# A nanobody against a bacterial DUF2283 protein

The target is a bacterial protein containing a DUF2283 domain, and the sequence may cover only that domain. Its site spans several strands and their connecting loops and is rich in acidic side chains.

Target sequence: MRLSYHADTDSLYIHLVERPGTEAQEVAPGIVVDFDDSGKPVGIDIDHAQSVLDLTTLEAESLPLKVSTA

Starting nanobody (VHH): QVQLVESGGGVVQPGRSLRLSCAASGSTSNIANMGWYRQAPGKQRELVASISSRRGLTNYADSVKGRFTISRDNSKNTMYLQMNSLKPEDTAVYYCYALVRVDSYGYYYEYERYWGQGTQVTVSS

Predicted structure:
Amino acid sequence: MRLSYHADTDSLYIHLVERPGTEAQEVAPGIVVDFDDSGKPVGIDIDHAQSVLDLTTLEAESLPLKVSTA
Amino acid sequence: QVQLVESGGGVVQPGRSLRLSCAASGSTSNIANMGWYRQAPGKQRELVASISSRRGLTNYADSVKGRFTISRDNSKNTMYLQMNSLKPEDTAVYYCYALVRVDSYGYYYEYERYWGQGTQVTVSS
């Protein structure tokens, strides 16, 4: 899962999976979900990100990640 | 560039119907989503309904479910909002919008939002 912030539009994109998004739906004001051909979500676009999100911190708890060490 | 022109607003009595139209022109091939917002005096602009371009997935605000229907005629690049059983609280300026997908890299999708100039709907006895 990958987060991309775009300062020129003040938007945050959440990449849920690395697959093509073929359909877009605004599910709430300023929140667009991208779907694949089978109707599964692949990404989320959040507009006005600085006013609706706390971008000064990022915390992840209990994710089932396989941690790679450099 | 996308241009949006609304029509169909007016003054009607409670319980009556109106049909709003939004005609899209310009570079319309990348429109991914269209819909309607409304703004009443002294209130924030709210999402009323939206429709996706490919499969026609719809979303409605709870306050309009069962009364309003969004639809799209792809041959005319025109979206419609059928508003039935209108109430005084539906009084607002209605704005159509379009989300245009900017071509992306690595499955990141960027959207540009375009707005119409608005059409007034007034429901009063």
């Amino acid at each position: 899962m990958r987060l991309s912030y775009h300062a020129d539009t003040d938007s945050l994109y959440i990449h849920l999976v690395e697959r093509p998004g073929t359909e877009a739906q605004e599910v709430a004001p300023g929140i667009v979900v991208d779907f694949d051909d089978s109707g599964k979500p692949v990404g989320i676009d959040i507009d006005h990100a600085q006013s609706v999100l706390d971008l000064t911190t990022l915390e992840a708890e209990s994710l089932p990640l396989k941690v790679s060490t450099a | 560039q996308v241009q949006l022109v609304e029509s169909g607003g007016g003054v009607v009595q409670p319980g009556r119907s109106l049909r709003l139209s939004c005609a899209a022109s310009g570079s319309t091939s990348n429109i991914a989503n269209m819909g309607w917002y409304r703004q009443a005096p002294g209130k924030q602009r709210e999402l009323v309904a939206s429709i996706s371009s490919r499969r026609g997935l719809t979303n409605y605000a709870d306050s309009v479910k069962g009364r309003f229907t969004i639809s799209r005629d792809n041959s005319k690049n025109t979206m419609y909002l059928q508003m039935n059983s209108l109430k005084p609280e539906d009084t607002a300026v209605y704005y159509c919008y379009a989300l245009v997908r900017v071509d992306s890299y690595g499955y990141y999708y960027e959207y540009e939002r375009y707005w119409g100039q608005g059409t007034q709907v007034t429901v009063s006895s």

All structures and binding effects here are computed, and none has been tested experimentally. Numbering runs sequentially along each chain, without an antibody scheme. Each variant is compared with the baseline, the best design so far.

## Along the target's Glu18–Glu26 stretch

Would Y107G hurt how this binder sticks to the target? Yes, it is predicted to hurt. In CDR3, Tyr107 lies against target Glu18, Arg19 and Pro20, whereas glycine only grazes target His15. The ring probably supplies useful surface against this loop, and it stays.

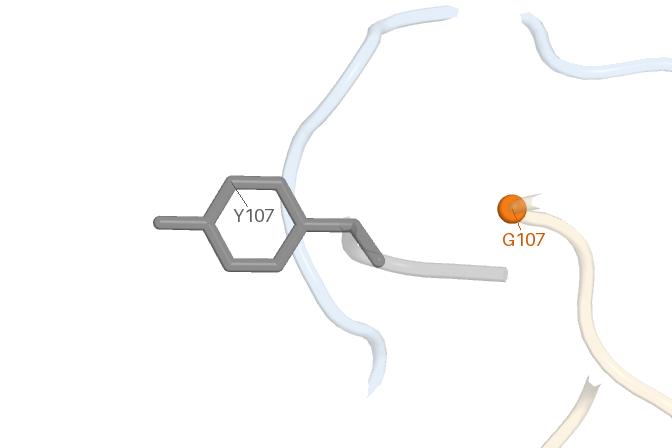
Y107G with the old binder overlaid on the new pose, the old side chain gray and the new orange; target residues, blue in other close-ups, are too distant to draw. Each close-up shows one of several predicted models, with close polar atoms joined by dashes; a bond that most other predictions lack is treated as absent in the text.

Which way does binding move with S50N and D103Y? Upward, in the prediction. CDR2's Asn50 keeps serine's hydrogen bonds to target Gln25 and the Glu26 backbone, while CDR3 position 103 has no lasting contact either way. Binder Arg113 gains a salt bridge to target Asp47. Shedding a negative charge may suit this acidic target, but neither mutation is isolated. Both enter the baseline.

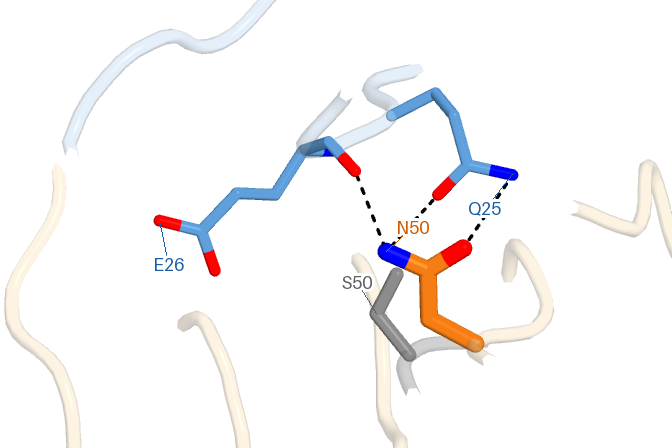
S50N with target Gln25 and Glu26.

How does binding shift, if at all, with Y109H? It is predicted to shift downward. CDR3's Tyr109 rests on target Gly21 and Asp34 and hydrogen-bonds to the Gly21 backbone. Histidine merely brushes these residues, perhaps because it is too short, so tyrosine stays.

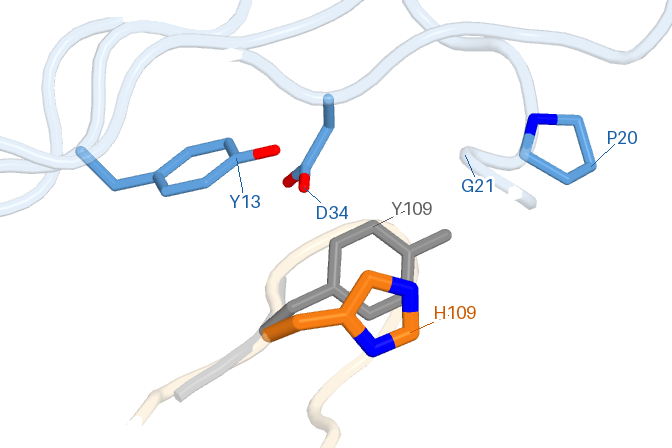
Y109H with target Tyr13, Pro20, Gly21 and Asp34.

Should N50S with R101K be avoided? Yes, modeled binding drops. The restored Ser50 still bonds to target Gln25 and Glu26. CDR3's Lys101, however, loses arginine's salt bridge to target Asp34 and hydrogen bond to the Gly21 backbone. Charge alone may not replace arginine's reach, though the reversal at 50 could contribute. Neither is kept.

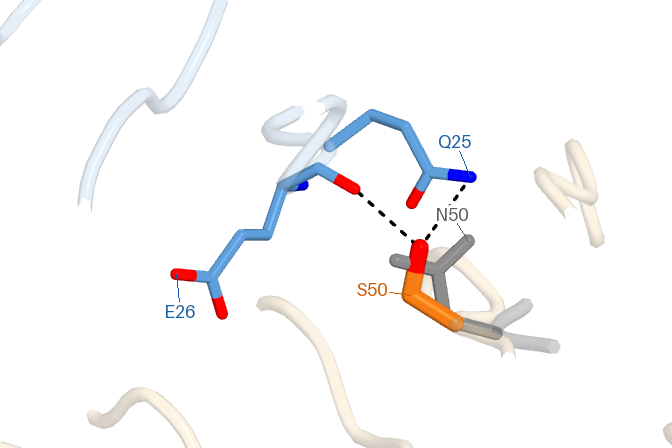
N50S with target Gln25 and Glu26.

## Around the target's Val32

Do A32V and L99F improve, impair or maintain binding? They are expected to impair it severely. CDR1's Val32 presses on target Ala24, which alanine only skimmed, and CDR3's Phe99 adds target Glu26 to leucine's contact with target Val32. Yet binder Tyr111 loses its packing on target Asp34, and binder Arg113 its bridge to Asp47. The added bulk may displace neighbors, and both are dropped.

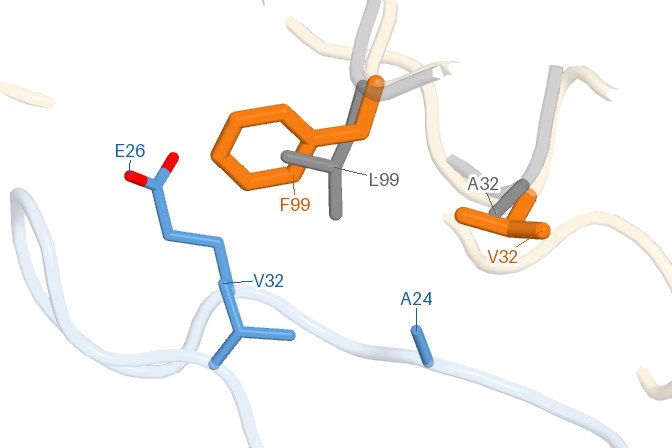
L99F and A32V with target Ala24, Glu26 and Val32.

Hypothetically, would Y111L with R113M make this binder worse or better? Much worse, by prediction, with no reliable bound arrangement. In the baseline's CDR3, Tyr111 covers target Ala24, Val32 and Asp34 and hydrogen-bonds to Asp34, while Arg113 pairs with target Glu26 and Asp47. Nonpolar replacements cannot supply that polar chemistry, a plausible cause. The baseline stands.

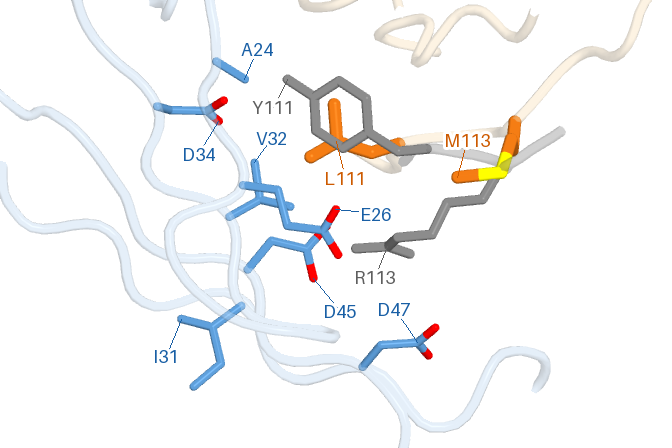
Y111L and R113M with target Ala24, Glu26, Val32, Asp34 and Asp47.

## The target's N-terminal strands and Glu23

Would Y108I weaken the binder's hold? No, it should help, according to the model. CDR3's Tyr108 sits on target His6 and Tyr13, while isoleucine settles against Ser4, Tyr13 and His15. Binder Glu110 also gains packing on target His6 and a hydrogen bond to Thr9. A compact, branched side chain may let the loop seat better. Ile108 joins the baseline.

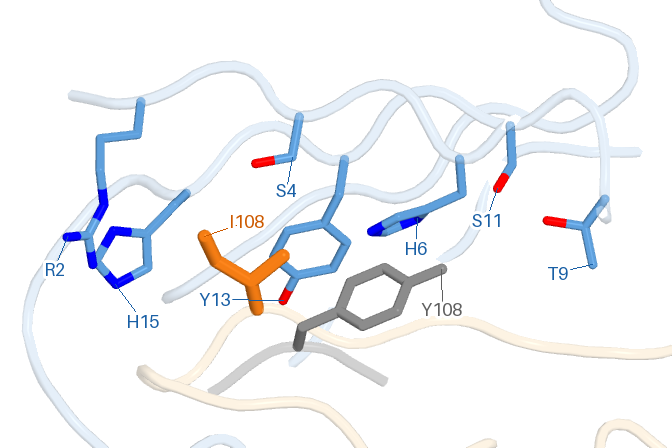
Y108I with target Ser4, His6, Tyr13 and His15.

In which direction does L57M move binding? Neither, in the prediction. CDR2's Met57 preserves leucine's packing on target Glu23 and backbone hydrogen bond to Gln25, and also reaches Phe35. That extra contact brings no evident benefit, so leucine stays.

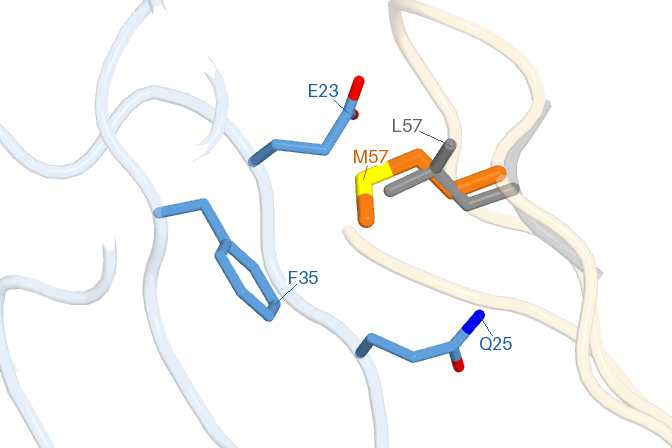
L57M with target Glu23, Gln25 and Phe35.

Is there any shift with V102I and E110D, both in CDR3? Predicted binding shifts upward. Ile102 just grazes target Thr9, where valine had no stable contact. Asp110 retains glutamate's contacts with target His6 and Thr9 and adds a hydrogen bond to Ser11, while its nearby like charge changes from target Asp8 to Asp45. The shorter acid may fit these hydroxyls better, although its effect is not isolated. Both are carried forward.

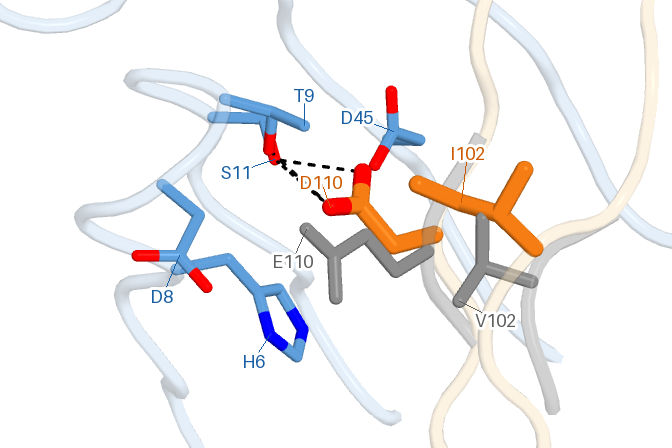
E110D and V102I with target His6, Asp8, Thr9, Ser11 and Asp45.

Is N33G with D110W a combination to avoid? Yes, computed binding falls sharply. CDR1's Gly33 gives up asparagine's hydrogen bonds to target Gln25 and the Ala24 backbone. Trp110 still leans on target His6 and Thr9 but loses the bonds to Thr9 and Ser11. Packing seems a poor substitute for these polar contacts, and neither mutation is kept.

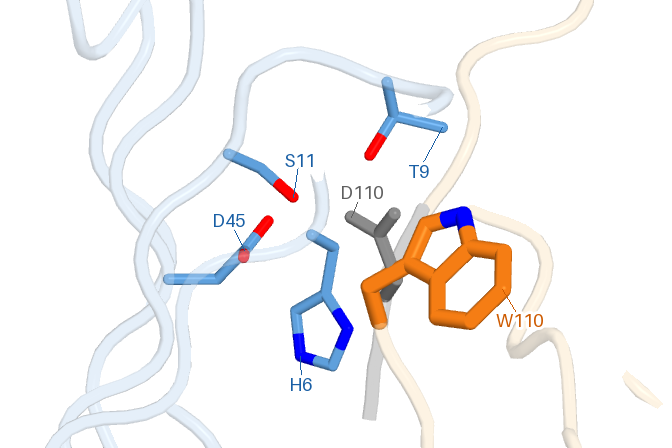
D110W with target His6, Thr9, Ser11 and Asp45.

What is the estimate for S53R with D110T? They likely impair binding. CDR2's Arg53 gains a backbone hydrogen bond to target Glu23, which serine scarcely contacted. Thr110 keeps only packing on target Thr9. Its lost hydrogen bonds may outweigh any relief from repulsion by target Asp45, though Arg53 could share the blame. The baseline is unchanged.

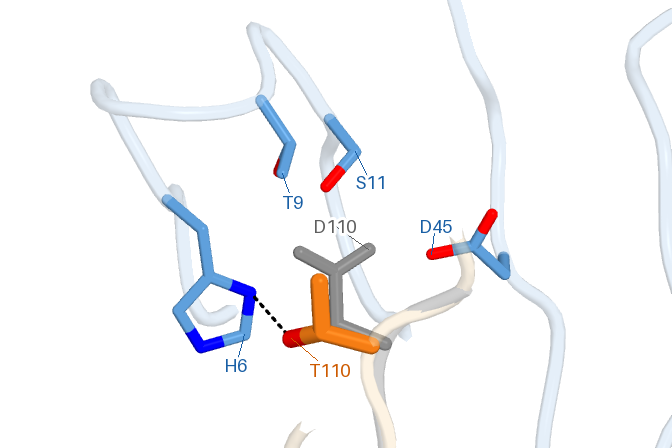
D110T with target His6, Thr9, Ser11 and Asp45.

## The target's acidic patches

Hypothetically, how would the binder fare with S52R and R55I? Far worse, in the model, which finds no dependable placement. In the baseline's CDR2, Ser52 hydrogen-bonds to target Glu23, while Arg55 forms a salt bridge with Glu23 and bonds to the Asp36 backbone. Arginine may crowd position 52, and isoleucine cannot pair with an acid. Both are discarded.

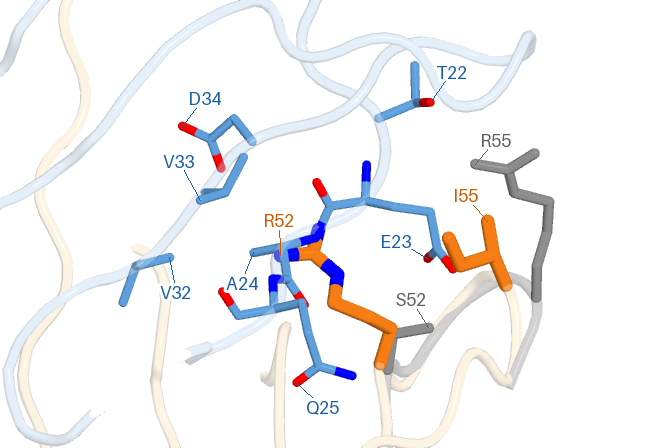
R55I and S52R overlaid on the earlier design's pose, with target Thr22, Glu23, Ala24 and Gln25.

Would R55P hurt binding? Yes, that is the prediction. Proline loses all of Arg55's steady contacts with target Glu23 and Asp36. It lacks both a charge and a backbone NH, and may also reshape CDR2. Arginine stays.

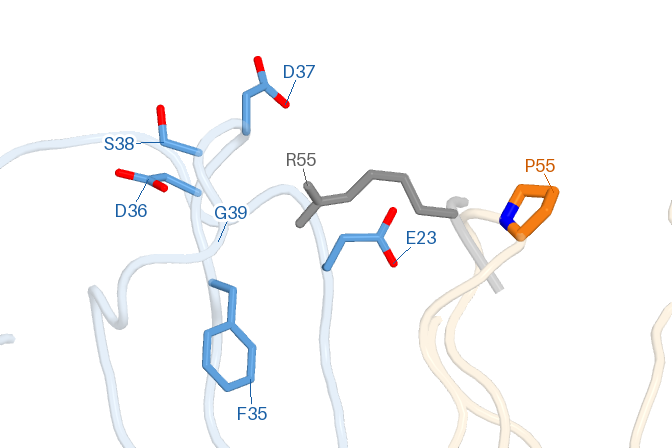
R55P with target Glu23, Asp36 and Asp37.

Where does binding go with D110T and R113Q? Steeply downward, as modeled. Thr110 again loses the hydrogen bonds to target Thr9 and Ser11. Gln113 hydrogen-bonds to target Glu26 but cannot form arginine's salt bridges to Glu26 and Asp47. The losses may compound, and neither mutation is adopted.

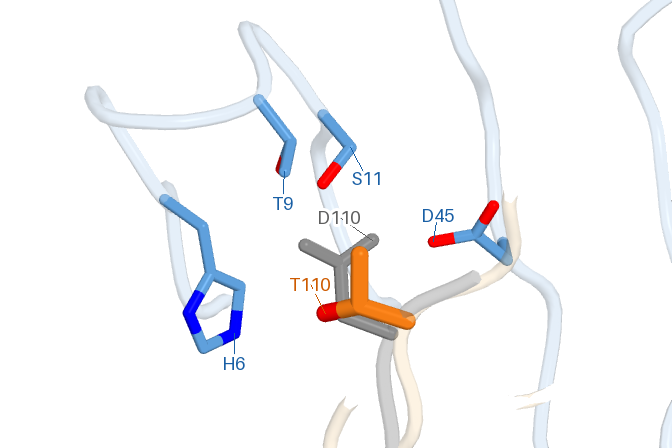
D110T with target His6, Thr9, Ser11 and Asp45.

How does binding shift with R55K and I102W? It is expected to shift far downward. Lys55 stays against target Glu23 but loses the salt bridge, and bonds to the backbone of Asp37 instead of Asp36. Trp102 loses isoleucine's faint touch on target Thr9, and nearby binder residues let go of target Arg2, Ser4 and His6. Either mutation could be responsible, and both are dropped.

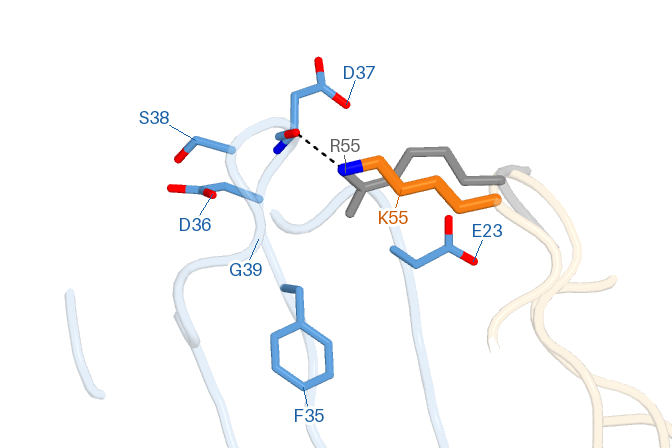
R55K with target Glu23, Asp36 and Asp37.

Should R113S be avoided? Yes, predicted binding drops. Serine makes no lasting target contact, forfeiting the salt bridges to Glu26 and Asp47. This lone mutation suggests that a long, positive side chain matters here, and Arg113 stays.

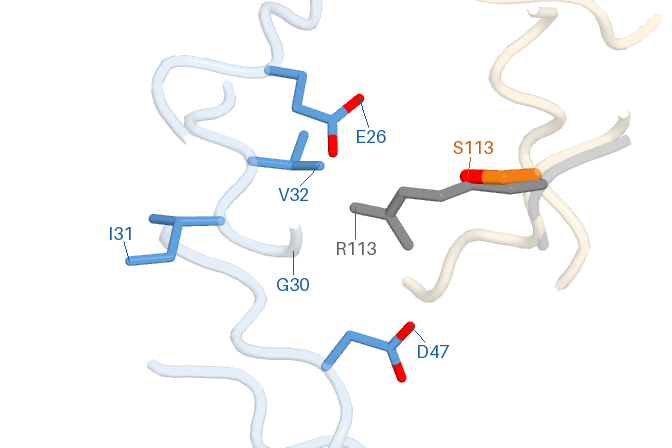
R113S with target Glu26 and Asp47.

## The interface as a whole

The best design carries S50N, V102I, D103Y, Y108I and E110D. It is predicted to bind far better than the start, with moderate confidence in the modeled interface.

Final sequence: QVQLVESGGGVVQPGRSLRLSCAASGSTSNIANMGWYRQAPGKQRELVANISSRRGLTNYADSVKGRFTISRDNSKNTMYLQMNSLKPEDTAVYYCYALVRIYSYGYIYDYERYWGQGTQVTVSS

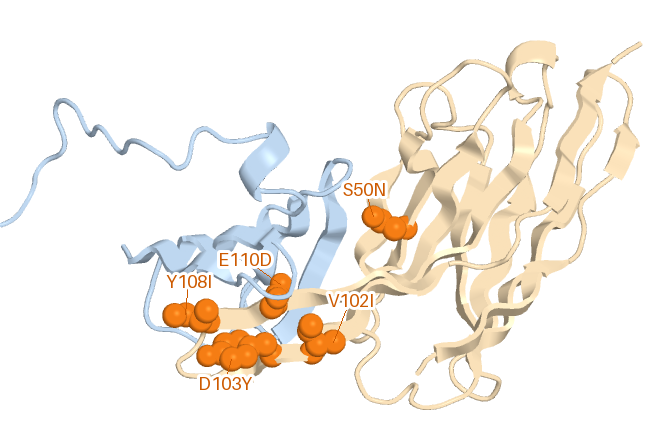
The final complex, target pale blue and binder pale orange, with side chains that differ from the start as orange spheres.

The predictions favor arginines facing the target's acids: binder Arg55 at Glu23, Arg113 between Glu26 and Asp47 and, less directly tested, Arg101 at Asp34. They favor binder Tyr107 and Tyr109 along the target's Glu18–Gly21 loop, and a compact hydrophobic Ile108 against target Ser4, Tyr13 and His15.

Evidence from paired mutations also supports short hydrogen-bonding side chains: binder Asp110 at target Thr9 and Ser11, Asn33 at Ala24 and Gln25, and Ser52 at Glu23. It likewise supports binder Leu99 and Tyr111 over target Val32. Binder position 57 accepts leucine or methionine.

The models disfavor replacing those arginines, even in variants that keep the charge with lysine, and shrinking the tyrosines at 107, 109 or 111. Added bulk at binder positions 32, 52 and 99, or tryptophan at 102 or 110, appears only in pairs with much poorer predicted binding, so it calls for caution.